# Nanobody design against a Streptomyces VOC domain-containing protein

Target, the VOC domain-containing protein: MPHLDFYAHVATRGDVLGVGIGAQPADWEAALGTDFLDVEDRGLLRRDYGLVELSFQEDDGAWPCFGVSVQVHRLRQGTESSVPAALRGVYGAFKARPGFEGLATAIAERGCSVEAETDGNGTAGDMHRYRVPESGVTIFVCADEEDAQGQSGEIWRLSVPPTWWREAG

Starting nanobody, numbered sequentially along the chain: EVQLVESGGGLVQPGGSLRLSCAASGFTFSSYSMSWVRQAPGKGLEWVSYISSSGSRINYADSVKGRFTISRDNSKNTLYLQMNSLRAEDTASYYCARVEDDPFWIDVWGQGTLVTVSS

In silico complex, binder last:
Amino acid sequence: MPHLDFYAHVATRGDVLGVGIGAQPADWEAALGTDFLDVEDRGLLRRDYGLVELSFQEDDGAWPCFGVSVQVHRLRQGTESSVPAALRGVYGAFKARPGFEGLATAIAERGCSVEAETDGNGTAGDMHRYRVPESGVTIFVCADEEDAQGQSGEIWRLSVPPTWWREAG
Amino acid sequence: EVQLVESGGGLVQPGGSLRLSCAASGFTFSSYSMSWVRQAPGKGLEWVSYISSSGSRINYADSVKGRFTISRDNSKNTLYLQMNSLRAEDTASYYCARVEDDPFWIDVWGQGTLVTVSS
């Protein structure tokens, strides 16, 4: 259960250590540090902390965050190298292959719901998609398919979308 | 090769209408969410509209709600933007964009089509 606390927090609250959509790169640096790789294209900035990836958009001299992704599948390559030190300090050890069933239970214990989603972005059919309506977070879970990249029921990623992408649903 | 090609831009008077099209090729169009974004001269990017892969979820920027309509035809690999009641502030280059949701990002851009709203 404790190893799922981070994911359950993100799934129900949409933030990482109190920093989320709308926050500036400096706010994220205060929370997660400076060990990242950046890619900028046409006023968009993608920042990769390993387990956590962020999207920012330039807006009149500021750079508000408009997306947060938790790349759970990267833990298979090494939890120490993928997890920012600040997250390890708060949440302790991270498991390489956390399971969705436990996460769904932890979400329900926090008073939120999990709904299957049949319409989604650009991913091949080896994933199941779930939505937490209360936060707008999407959870990607490995499907029970032979050549799947992970085993069935393993969490692949969580995605916190910008609010404008969610409102029509 | 993945490509997005916009068309339908031009000069129009305030209150007029234009229909933008975006032809997609080199990928499975029906598997991707799409967006229109615009950039006025000397300004930053503005997200105009979003549409999910099936078309079941649609969003608009507040500045265009009620005037613009995004649509897609997955059988023709084409994204559309119907722009009605155009205003001078709608003057911009309009880009068709393929959207990734991990993290949210635009990974393929069209070349853009210029819309000028001027009397």

All structures and binding outcomes here were computed rather than measured.

## CDR2 and its surroundings

The first step combined S31G in CDR1 with S54N in CDR2. S31 had a backbone hydrogen bond to target G122, and S54 bonded to target D119. With both swaps, the binder was predicted to hold the target just as tightly, so neither was kept. G31 and N54 only grazed that loop, suggesting the lost bonds were individually dispensable.

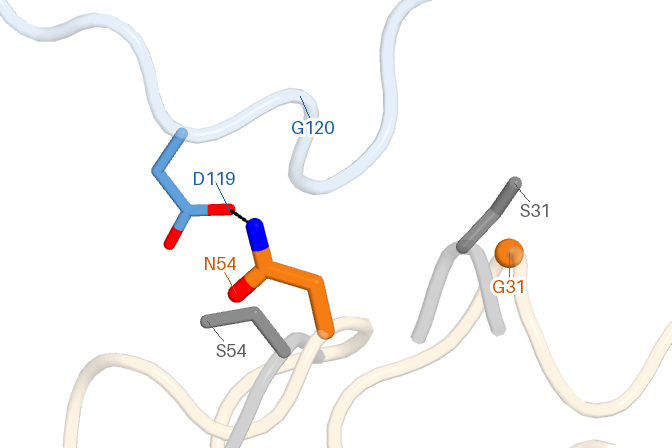
S54N and S31G near target D119 and G120, with old side chains gray, new ones orange and target residues blue. These views use one predicted model apiece and draw its polar contacts as dashes; some don't hold up in repeat predictions, and the text doesn't count them.

Next came Y50Q, replacing a ring that rested on target W165. The swap was predicted to be neutral and was dropped. Q50 lay against target W164 and W165, so a long polar side chain could apparently cover this surface too.

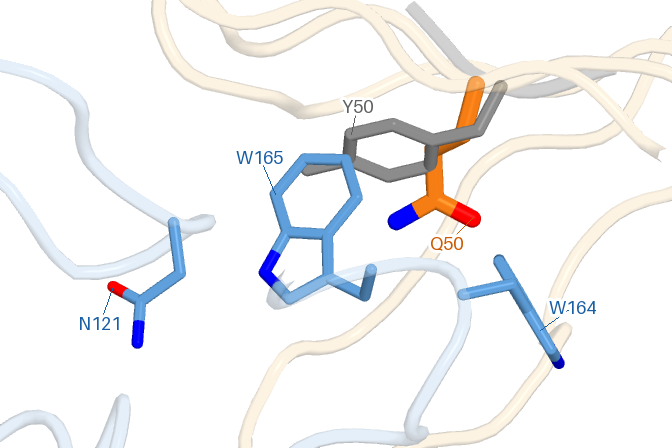
Y50Q with target N121, W164 and W165.

S52R removed a hydroxyl bonded to target D119. This variant was no different in predicted binding, and S52 stayed. The arginine formed a salt bridge with target E117 but approached the positive target R129, while binder S53 and S54 lost bonds to D119. Gains and losses probably cancelled.

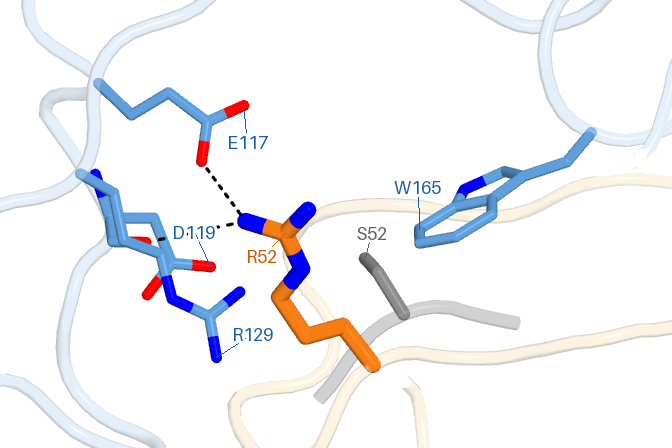
S52R with target E117, D119, R129 and W165.

N59S shortened a residue that packed on target W164 and W165 and bonded to the W164 backbone. The modelled binder appeared to bind just as tightly, and the swap was set aside. Serine kept the bond without the packing, which had perhaps contributed little.

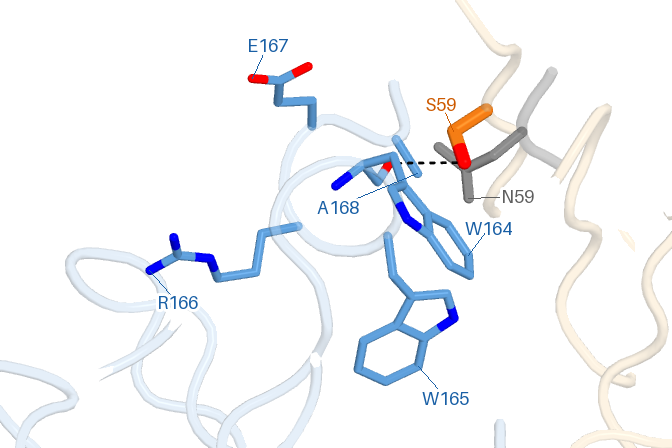
N59S beside target W164 through A168.

## CDR3 and the target's strands

D101T removed an aspartate that formed a salt bridge with target R129 and hydrogen bonds to target N121 and S159. It was predicted to be detrimental and was discarded. No reliable pose emerged, so the new contacts were unknown, but losing a negative charge beside an arginine was a plausible cause.

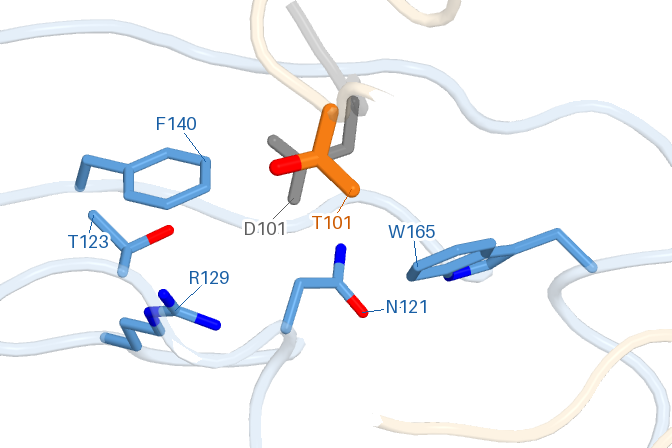
D101T with target N121, T123, R129, F140 and W165.

F104T replaced a ring nestled against target F66, P161, P162 and W165, at a position whose backbone bonded to target S55. The variant matched the best design so far in predicted binding and was not adopted. T104 retained the backbone bond, touched target G67 and bonded to target S69. Binder P103 moved onto the prolines and W165, possibly compensating for the missing ring.

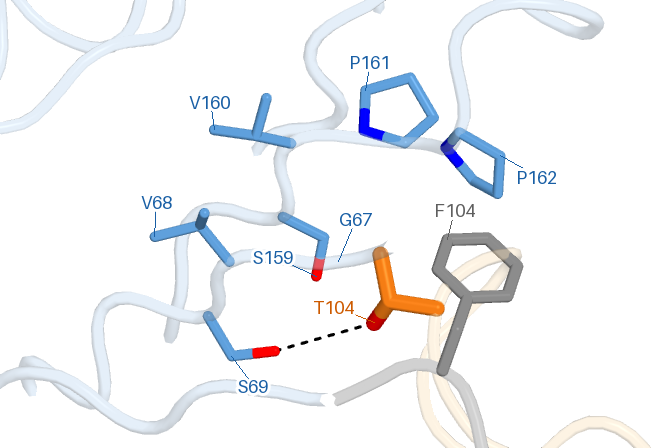
F104T with target G67 to S69 and S159 to P162.

The next step paired S31G with F104K, changing the serine beside target G122 and that same ring. The binder was expected to bind less tightly, and both swaps were rejected. Again there was no trustworthy pose. Since S31G had been tolerated in another pairing, I suspected the lysine, whose charge would be costly to bury, though it was never tested alone.

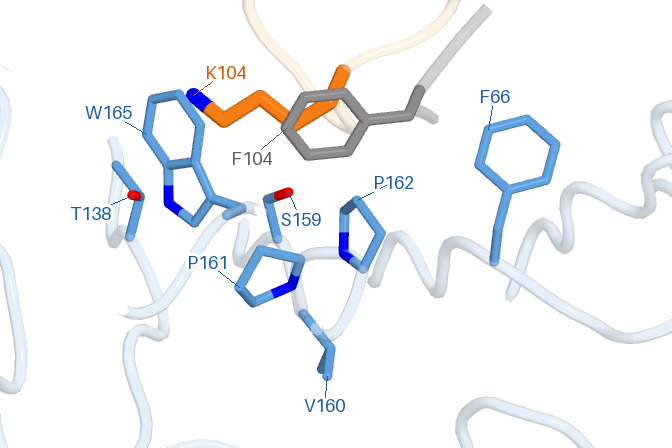
F104K with target F66, T138, S159 to P162 and W165.

S33Y and F104N followed. S33 had bonded to target N121, while F104 lay on the patch around target F66. The pair was predicted to be beneficial and became the best design so far. Y33 packed on N121. N104 kept the bond to target S55, touched G67, and bonded to S69 and the backbones of V68 and V160. An amide both donates and accepts hydrogen bonds, which likely suited these exposed backbone groups, but either swap could have driven the gain.

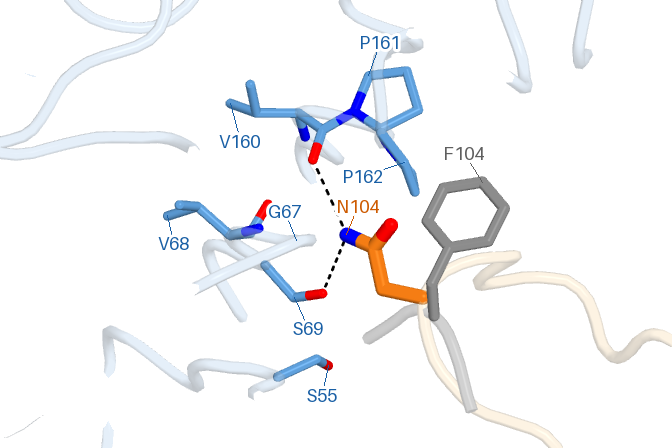
F104N with target S55, G67 to S69 and V160 to P162.

## The target loop around D119 and nearby contacts

Y33F took the hydroxyl off the ring resting on target N121. This variant was indistinguishable in predicted binding, so tyrosine remained. F33 lay along target D119, G120 and N121, suggesting that the hydroxyl was optional.

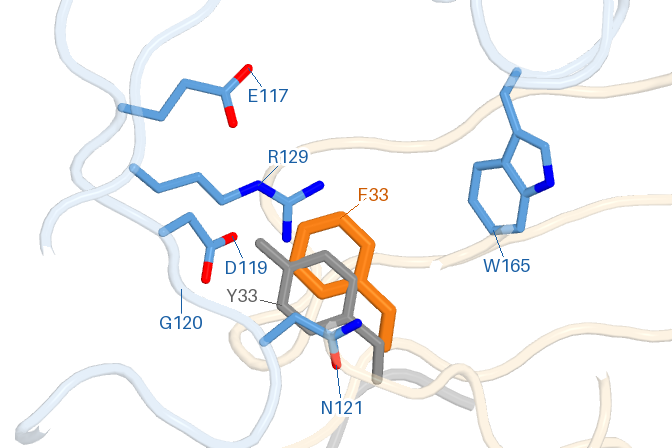
Y33F with target E117, D119 to N121, R129 and W165.

S53Q lengthened a residue bonded to the backbone of target G120. Modelled binding appeared just as tight, and the swap was left out. Q53 merely brushed target D119 and N121, so the serine's bond probably mattered little on its own.

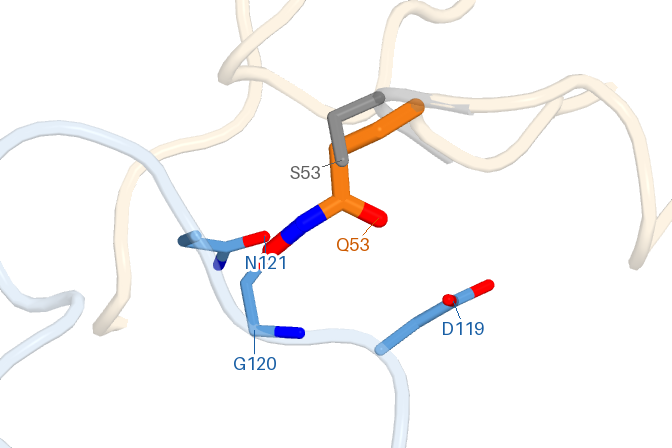
S53Q beside target D119, G120 and N121.

S56N came with D102V. S56 had bonded to target D119, while D102 bonded to target S69 and S159 and formed a salt bridge with R157. The combination was predicted to be neutral and was not retained. N56 scarcely reached D119, but V102 packed on target P161 and W165, and binder D101 picked up a bond to S159. The loop seemed able to trade polar contacts for nonpolar ones.

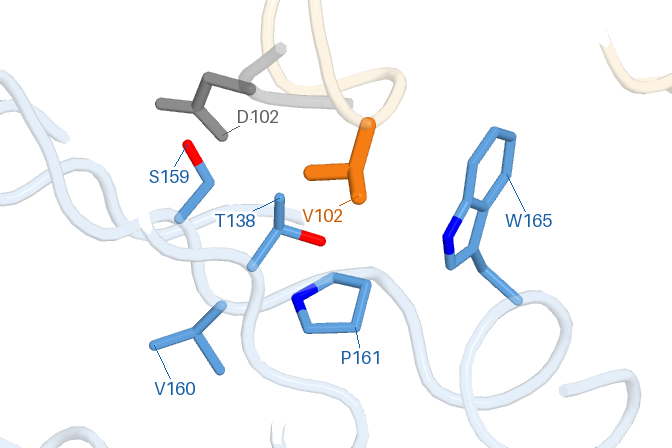
D102V with target T138, S159 to P161 and W165, the old binder overlaid on the new pose.

## Around the target's tryptophans and prolines

Y32K and N104Y replaced a ring on target G122 and the amide bonded to target S69, V68 and V160. The variant was level with the best design so far in predicted binding, and both swaps were dropped. K32 hardly touched the target, while Y104 packed on target P161, P162 and W165. That packing may have substituted for the amide's bonds.

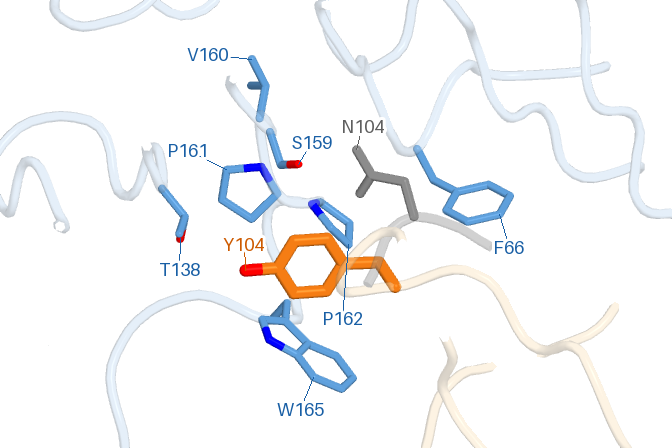
N104Y with target F66, T138, S159 to P162 and W165.

Y32H was then tried with N59Y. Y32 rested on target G122, and N59 by now only skimmed target W164 through E167. With these swaps, the binder was predicted to bind more tightly, and both were carried forward. H32 made no consistent contact, Y59 packed on target W164 and W165, and binder W47 regained a bond to target Q57. A broad ring against tryptophans was the likelier explanation, although the pairing left that unproven.

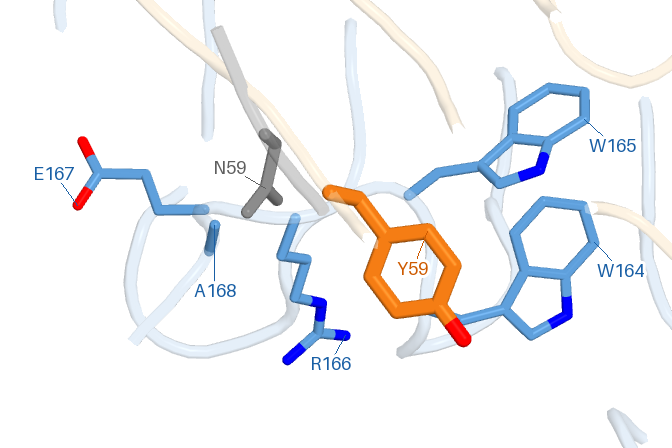
N59Y beside target W164 through A168.

Y59N and N104F restored two starting residues, removing the tyrosine on the target's tryptophans and the amide bonded to target S69, V68 and V160. Together they were predicted to be strongly detrimental and were discarded. N59 bonded to the target W164 backbone, and F104 packed on target F66 and P162 while keeping the S55 bond. Giving up both features at once may have been costly, but the contacts did not fully explain so large a drop.

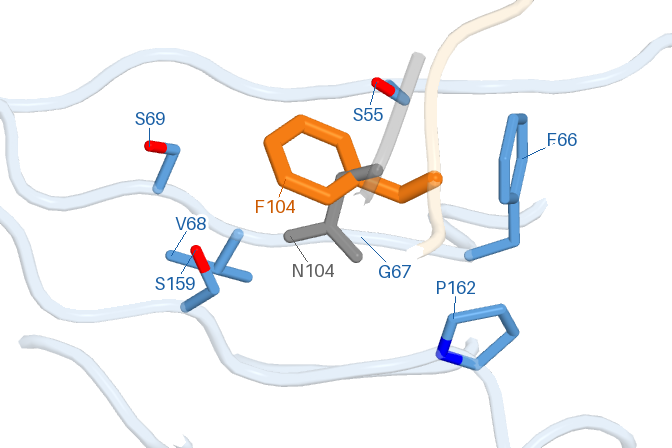
N104F with target S55, F66 to S69, S159 and P162.

P103G removed a proline that sat against target F140, S159 and W165. This variant was a stronger predicted binder and became the best design so far. G103 made only glancing contact with target F66 and P162. However, binder Y33 now packed on target W165, Y50 reached target W164, and S31 regained its bond to target G122. Glycine's flexibility and small size may have let the surrounding loops settle closer.

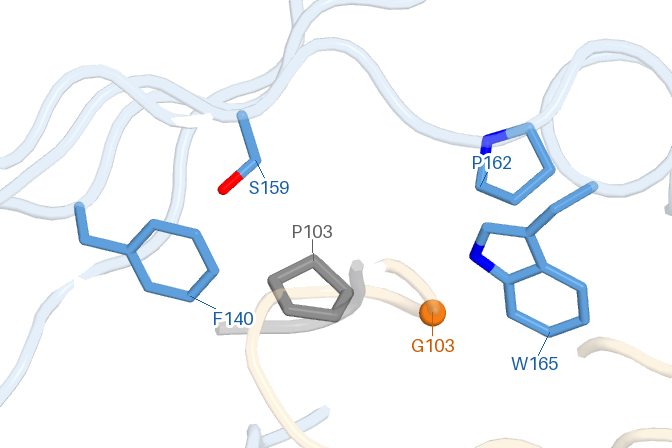
P103G with target F140, S159, P162 and W165.

N104W was combined with W105L. N104 had its hydrogen-bond network, and W105 packed on target D41, L44, L45 and R46. The binder was expected to bind just as tightly, so neither swap was kept. The pose shifted, with W104 covering target F66, G67, P161, P162 and W165 and bonding to S159, while L105 touched only target R46. Extra packing at one position may have offset the loss at the other.

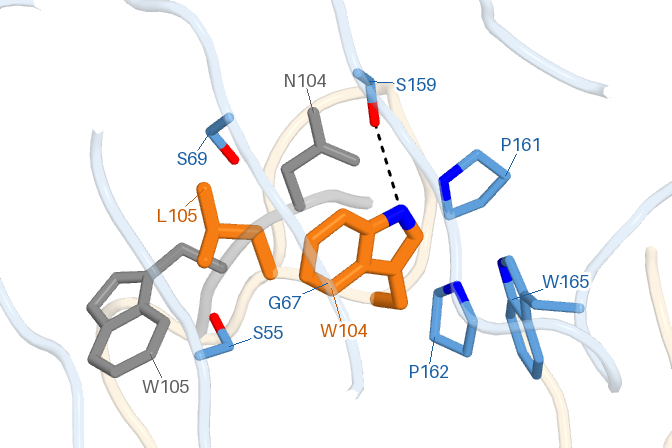
N104W and W105L with target S55, G67, S69, S159, P161, P162 and W165, the old binder overlaid on the new pose.

## What the target wants

The best design overall carried Y32H, S33Y, N59Y, P103G and F104N. It was predicted to bind far better than the start, with a confidently modelled interface.

Its sequence: EVQLVESGGGLVQPGGSLRLSCAASGFTFSSHYMSWVRQAPGKGLEWVSYISSSGSRIYYADSVKGRFTISRDNSKNTLYLQMNSLRAEDTASYYCARVEDDGNWIDVWGQGTLVTVSS

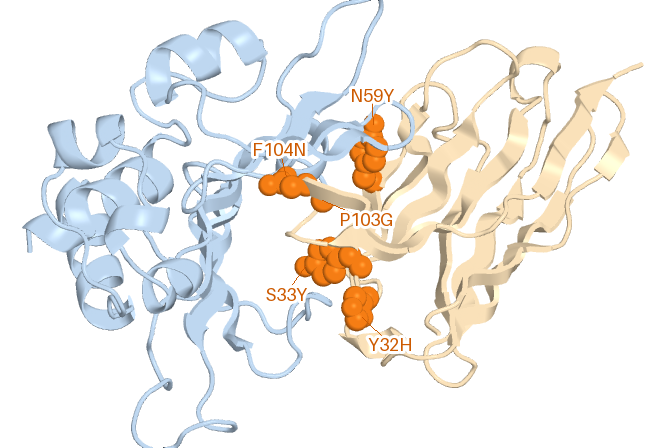
The whole final complex, target pale blue and binder pale orange, with side chains that differ from the start as orange spheres.

The predictions favored aromatic cover for target W164 and W165, supplied by binder Y33, W47, Y50 and Y59, although glutamine was tolerated at 50. In CDR3, they favored an acid at 101, glycine at 103 and asparagine at 104. In the final model, D101 paired with target R46 and R157, while D102 had taken over target R129. N104 bonded to the target's strands, though tyrosine and tryptophan held level there alongside other swaps.

Binder W105 and W109 covered the region around target L44, and the CDR2 serines surrounded target D119. Those serines tolerated replacement without any predicted gain.

The predictions argued against threonine at 101 and against reverting 59 and 104 together. Less certainly, they also disfavored lysine at 104.